The surface this nanobody covers on its target, a DUF2808 domain-containing protein from Cyanobacteriota, combines β-strands, flanking helices and a proline-rich loop, with hydrophobic patches among polar side chains. All structures and binding effects described here are model predictions, not bench measurements.

Target sequence: MAIAPAPAQAPTAGWKEVRGRGVSVQLPASFEGGDLEGEMPEVLQRLRLLGQDFEPTVRAIETNRSSFLLYAFDRRRGNTGALTNLNVGAAKVPSNLPLATVVDLNIKELPKPFRVVSRQMQGDNQTTILKLESTIEAFRLSQLQYFIRRGNTVYVLTYTTERSEFVAREPVFRQSAATFRSE

Starting nanobody: DVQLVESGGGLVQPGGSLRLSCAYSGSFFFPYNIDWYRQAPGKERELVAGIHSEVGSGADSTNYADSVKGRFTISRDSAKNTVYLQMNSLKPEDTAVYYCNADRMYSGFAFEYWGQGTQVTVSS

Predicted complex (target, then binder):
């Protein structure tokens, strides 16, 4: 039996669908985002309005727009000032390469301040979840990262927030990841 | 972290050709945007050419500085994790140290990786 893509789900109350290039995910309504090649100038303008502290991030997004299928950030700055955000990437991988090996390679290439604090394989070995931590400049960051295999493509959802916020935000991130769809 | 190693520089006469290589450590994951820069003595570092992969599809796109269009060609051999810069019709003004650069955004921060450079000298 061929497995069709999951049908679209109506957003939870207070949530919305954010669409990227060939992908979508639901997020709380306070998030802004989308396809970096499409309506991203408006999204980047809103990010600039959150404060001058985010100009380096805007520049990095602008120079790397072809690297993400989707980028989104929470307009509500937490008490720490750190930007809570999601990005979605993807890679084509040989069909015979195990997901565990793909994840191993990603870990090897992490920027040095990031480290893995947990790793969990889910279900039929089509999903691996990492928790990561880092300290960069004044920010202590936590990430929840999903590696989701769909045929010869591995999608990577990376949720980032300030470390002190992670316990409160993790259930929301997991709920969001469960809504992920690819075309 | 990503490591970049340039090679292929040398001394060549005007009108000659060289091919530079940029070997990068990497995986199938997170396409690398690879740029060649150059820096002549007393000058600022300048972009020469770039090859950027589309996320998901892996299709490459290229761009060139006006001063090298038609003479230089950038290409990628993904099986070898190597980007090439084919330099034809070289001129004395192409003399510089050529650097390979990779750039990525991670967690809202830009991470930039540079090779150590390879010298190209074009002189009669």

Numbering runs sequentially along each chain, without an antibody scheme. Swaps always refer to the binder, and each variant is compared with the reference, the best design up to that point.

## Variant 1

G26N+G108P+A110K leaves predicted affinity about unchanged. In CDR3, Pro108 keeps glycine's backbone hydrogen bond to target Thr57 and adds packing there, while Lys110 only grazes the same helix. In CDR1, Asn26 settles against target Glu109, but binder Ser27 loses its hydrogen bonds to that residue, so the changes may cancel.

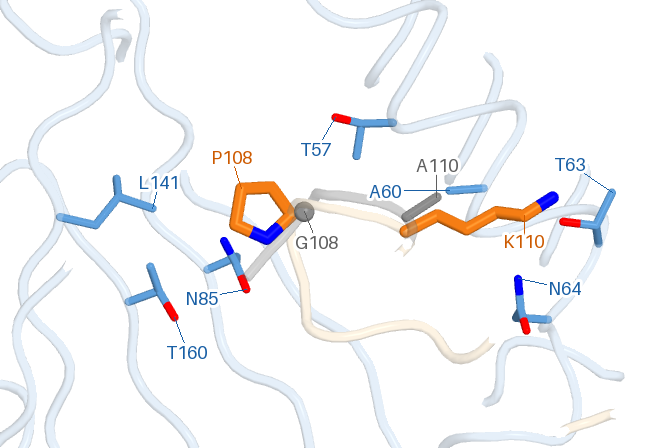
G108P and A110K near target Thr57, Ala60 and Asn64, with old side chains gray, new ones orange and target residues blue. In every panel, a dashed line is a polar contact in that particular model; the discussion ignores those that don't recur across predictions.

## Variant 2

G26P+F111S brings a large predicted loss, and the model cannot place the binder reliably. Binder Phe111 had rested on target Pro111, Pro113 and Phe114, a nonpolar surface that serine is too small and polar to cover. Proline could also distort CDR1, so either swap may be responsible.

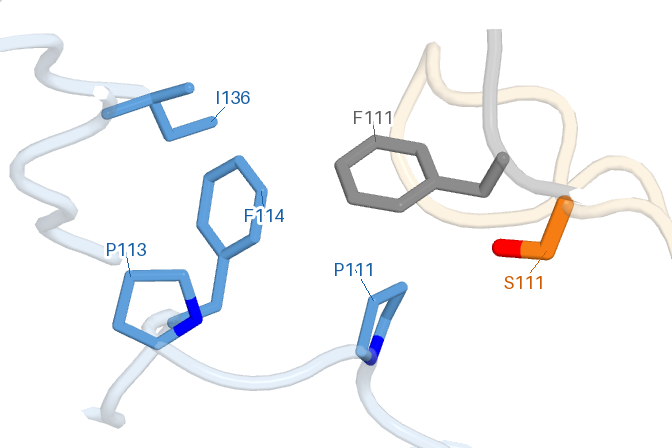
F111S beside target Pro111, Pro113 and Phe114.

## Variant 3

F30W+V55R+A110T performs about like the reference in silico. In CDR2, Val55 had a backbone hydrogen bond to target Ser66 and broad packing around Phe68 and Leu69. Arg55 trades these for contact with target Ser67 and a hydrogen bond to the Ala90 backbone, perhaps an even exchange. Trp30 and Thr110 hardly reach the target.

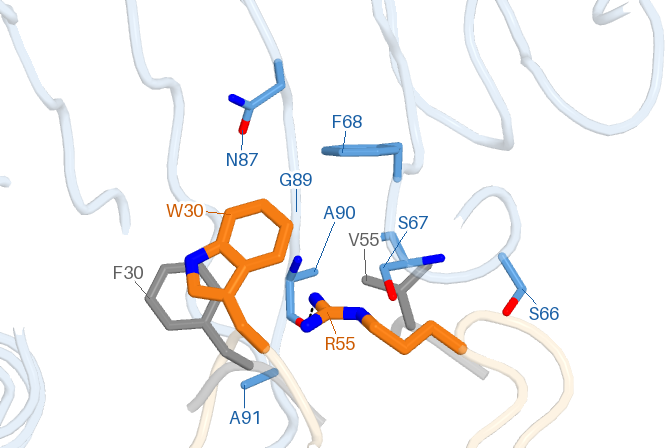
V55R and F30W near target Ser67, Phe68 and Ala90.

## Variant 4

With E54I+G108N, predicted affinity increases, and this variant becomes the reference. Where glycine offered only a backbone bond, Asn108 hydrogen-bonds to target Thr57 and Asn85 and packs against Leu83. An amide, both donor and acceptor, suits these neutral polar partners. Ile54 gives up a salt bridge to target Arg21 but removes a negative charge near Glu37. Either swap could contribute.

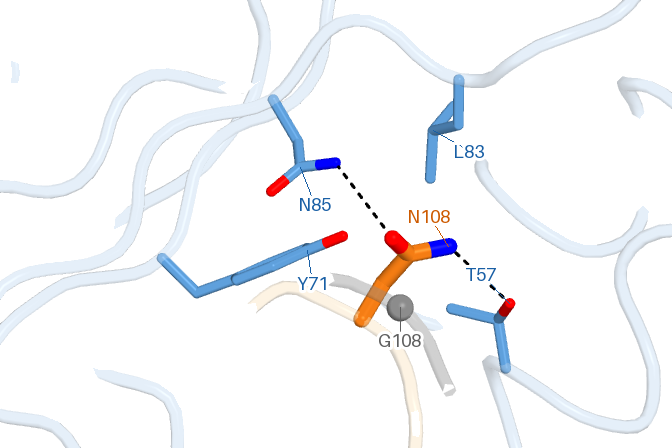
G108N among target Thr57, Leu83 and Asn85.

## Variant 5

F29L+D103I produces no clear predicted change. Binder Phe29 lay against target Val93, Leu97, Val102 and Leu105; leucine keeps Val102 and meets Ala91 and Asn106, still covering a largely nonpolar patch. Ile103 cannot make the aspartate's hydrogen bond to target Asn64, though binder Arg104 and Met105 pick up some packing.

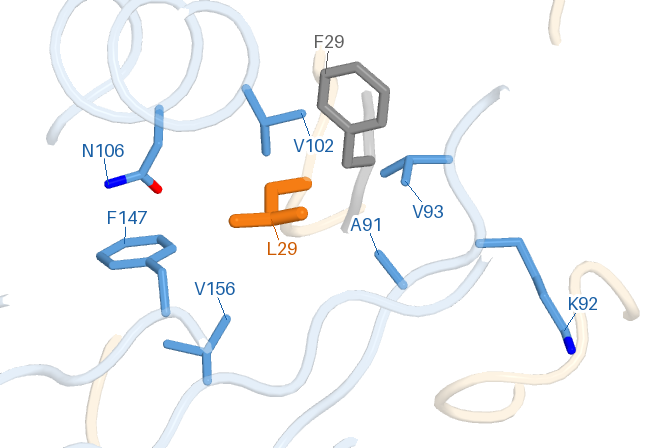
F29L near target Ala91, Val102 and Asn106.

## Variant 6

F29L+G56L+Y106H outperforms the reference in silico and replaces it. Gly56 offered only a backbone bond to target Ala90, whereas Leu56 spreads over target Leu69, Ala90, Ala91, Lys92 and Thr153. His106 retains tyrosine's packing on target Pro111 and Phe114, loses Leu110, and hydrogen-bonds to Gln143 instead of Gln145. Leu29 sits as in variant 5. The added hydrophobic coverage at position 56 is a plausible source of the gain, although it is not isolated.

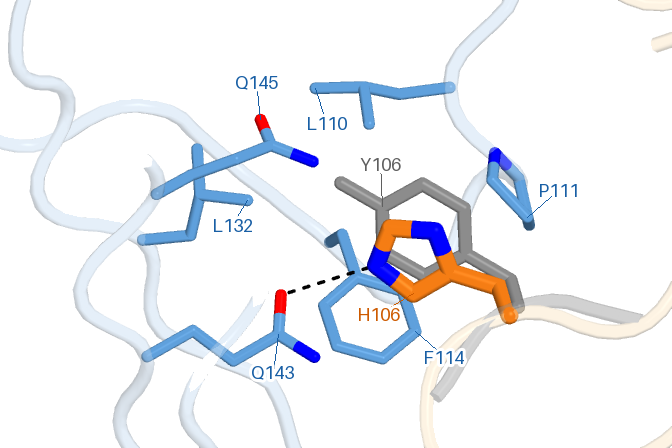
Y106H near target Pro111, Phe114, Gln143 and Gln145.

## Variant 7

For S107D+F111V, predicted affinity decreases sharply, and the binder shifts position. Ser107 had hydrogen-bonded to target Thr160 and, through its backbone, to Asn87; aspartate loses both bonds and puts a charge among neutral residues. Val111 still touches the target's prolines but no longer reaches Phe114 or Ile136. Both smaller replacements for binder Phe111 accompany large losses, suggesting that its ring matters.

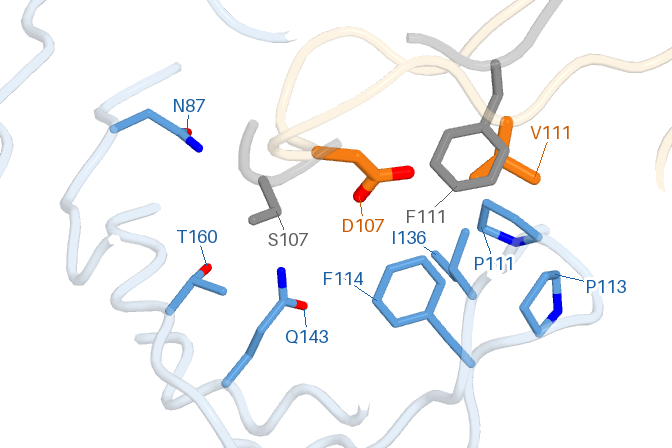
F111V and S107D with target Asn87, Phe114, Ile136 and Thr160.

## Variant 8

D103E+R104Y+N108I underperforms in silico. Glu103 preserves the bond to target Asn64. Tyr104 finds target Asn106 and Pro111 but forfeits arginine's salt bridge and hydrogen bond to Glu109. Ile108 packs against target Thr57, Ile61 and Tyr71 without asparagine's hydrogen bonds. The new packing apparently does not repay the lost polar contacts.

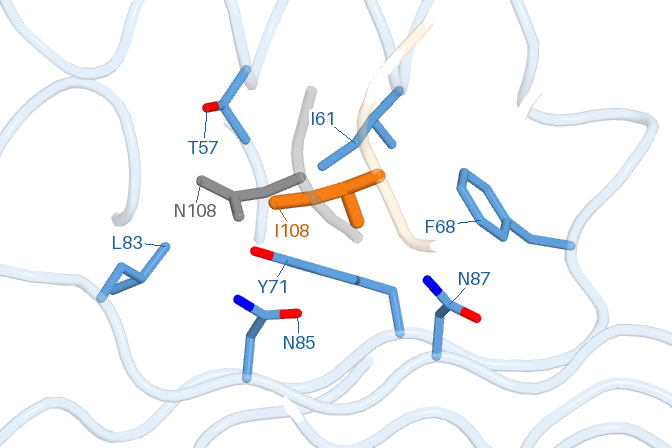
N108I among target Thr57, Ile61, Tyr71 and Asn85.

## Variant 9

Predicted affinity holds roughly steady with F109Y+A110V. Tyr109 covers target Ile136 and Leu141 as phenylalanine does, and Val110 rests on target Ala60 as alanine does. These conservative swaps preserve the nonpolar contacts, and the reference stands.

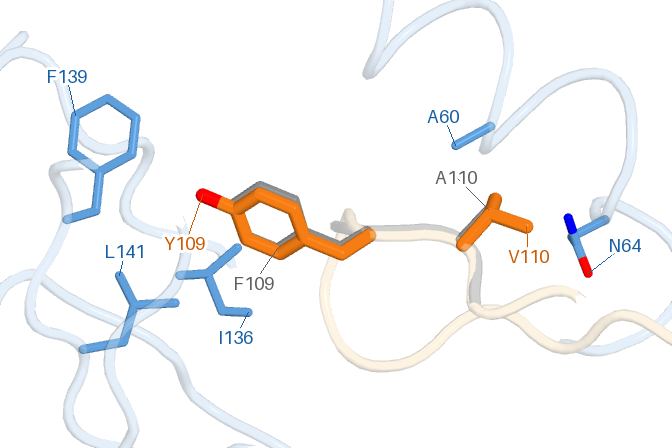
F109Y and A110V near target Ala60, Ile136 and Leu141.

## Variant 10

L29A+F109G+Y113F gives a large predicted loss, with no dependable binding pose. Alanine shortens the side chain that lay on target Ala91, Val102 and Asn106, and glycine removes the ring covering Ile136 and Leu141. Binder Tyr113 had only brushed target Pro111, so stripping two hydrophobic contacts at once seems the likelier cause.

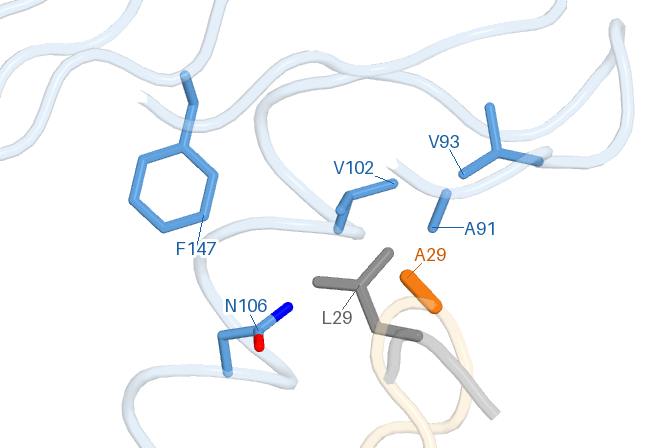
L29A near target Ala91, Val102 and Asn106.

## Variant 11

V55M+Y113N underperforms badly in silico. Met55 retains much of valine's packing but loses target Phe68 and the backbone bond to Ser66. Asn113 has no stable target contact, though tyrosine had very little. Arginine also lost those position 55 contacts in variant 3 without a net penalty, so the contacts do not explain a drop this large.

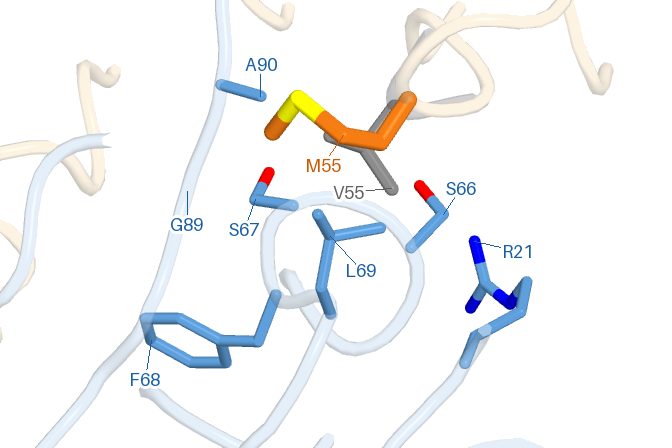
V55M beside target Ser66, Phe68 and Leu69.

## Variant 12

Predicted affinity decreases steeply with V55F+F109N+A110Y, and no reliable complex emerges. Asn109 puts a small polar group where a ring covered target Ile136 and Leu141. Rigid aromatics at 55 and 110 might also crowd the spaces valine and alanine occupied against target Phe68 and Ala60. These effects cannot be separated.

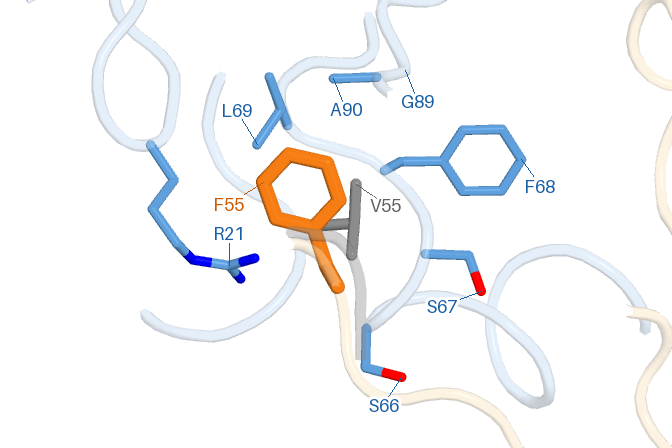
V55F near target Ser66, Phe68 and Leu69.

## Variant 13

L29V+H106Y is about level with the reference in silico. Val29 keeps only target Ala91 from leucine's contacts. The restored Tyr106 regains target Leu110 and hydrogen-bonds to Gln145 instead of Gln143. Either polar ring seems to suit this site, which points indirectly to G56L as the useful swap in variant 6.

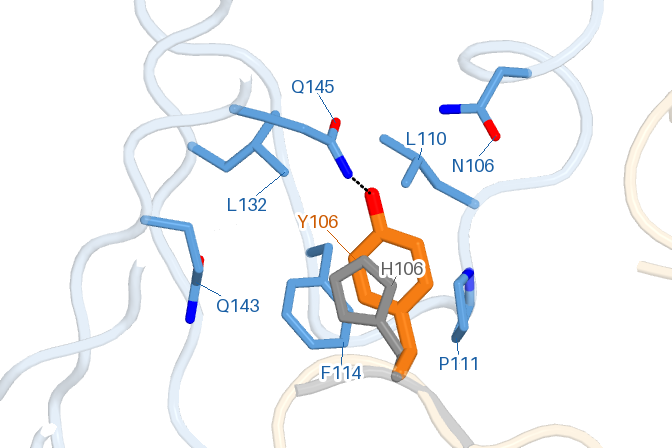
H106Y near target Leu110, Phe114, Gln143 and Gln145.

## Variant 14

F30D+L56P+N108D causes a large predicted loss. Asp30 abandons phenylalanine's packing on target Gly89, Ala90 and Val156. Pro56 keeps only target Leu69 from leucine's broad footprint. Asp108 still touches target Thr57 but loses the hydrogen bonds there and to Asn85, perhaps because a carboxylate cannot donate as an amide does. All three sites lose contacts, so no swap can be singled out.

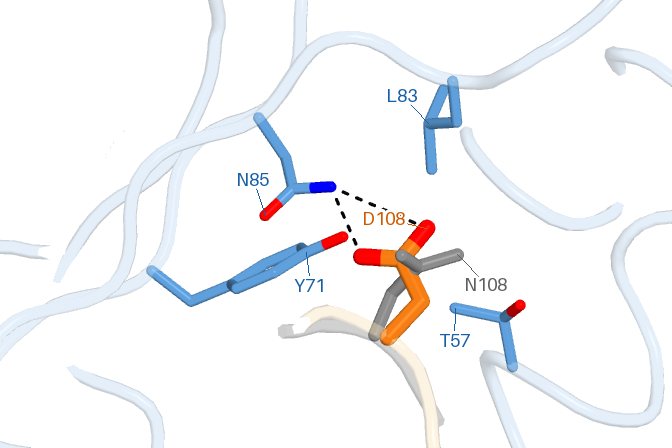
N108D among target Thr57, Leu83 and Asn85.

## Variant 15

F28T+S53A yields a predicted gain and becomes the reference. Thr28 gives up phenylalanine's packing on target Leu105 and Glu109, while Ala53 keeps serine's backbone bond to target Ser66. Neither adds a contact itself. However, binder Ser27 and Leu29 now meet target Leu105, and binder Phe30 reaches Val102, so removing the ring may let CDR1 settle more favorably.

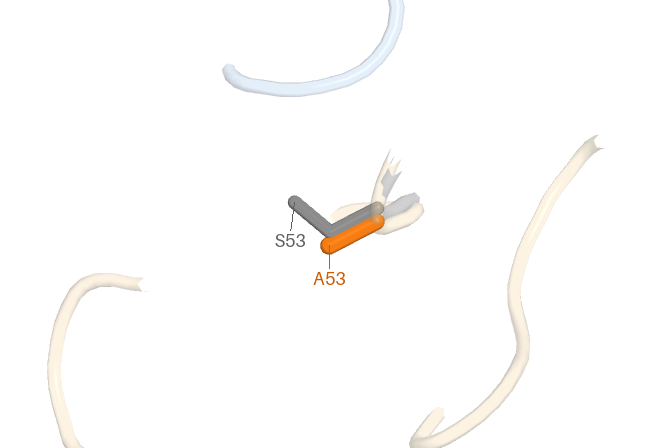
S53A, with no target residue near enough to be drawn.

## The final design

The best design overall is variant 15, carrying F28T+F29L+S53A+E54I+G56L+Y106H+G108N. It far outperforms the starting nanobody in silico, and its interface is modelled with confidence.

Final sequence: DVQLVESGGGLVQPGGSLRLSCAYSGSTLFPYNIDWYRQAPGKERELVAGIHAIVLSGADSTNYADSVKGRFTISRDSAKNTVYLQMNSLKPEDTAVYYCNADRMHSNFAFEYWGQGTQVTVSS

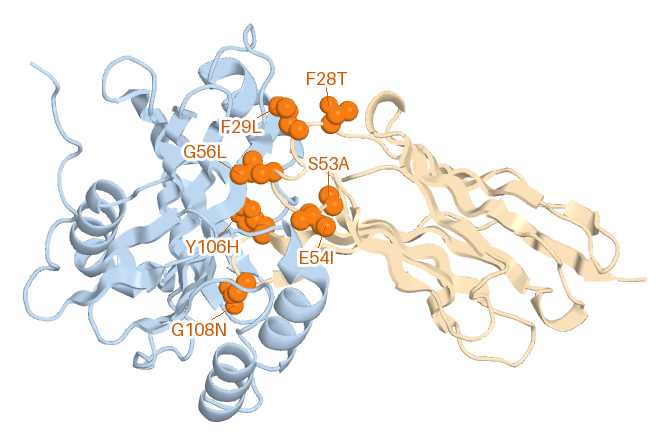
The final complex, with the target pale blue, the binder pale orange and the side chains that differ from the start as orange spheres.

## What this target wants

Because every variant combines swaps, preferences at individual positions are inferences.

In CDR3, the predictions favor aromatic rings at binder 109, over target Ile136 and Leu141, and at 111, against the target's Pro111–Phe114 loop. Histidine or tyrosine suits 106. The polar contacts worth keeping are binder Arg104 to target Glu109, binder Ser107 to target Asn87 and Thr160, and binder Asn108 to target Thr57 and Asn85. Binder Met105, never varied, packs against target Ala60, Ile61 and Phe68.

In CDR2, they favor valine at 55 and leucine at 56, covering target Leu69 and Ala90. In CDR1, they favor hydrophobic side chains at 29 and 30 around target Ala91 and Val102, while 28 needs no ring.

They weigh against small replacements at binder 109 or 111 and aspartate at 30, 107 or 108. Proline at 26 or 56, methionine or phenylalanine at 55, alanine at 29, tyrosine at 110 and asparagine at 113 also warrant caution, since each appears only in a variant with a large predicted loss.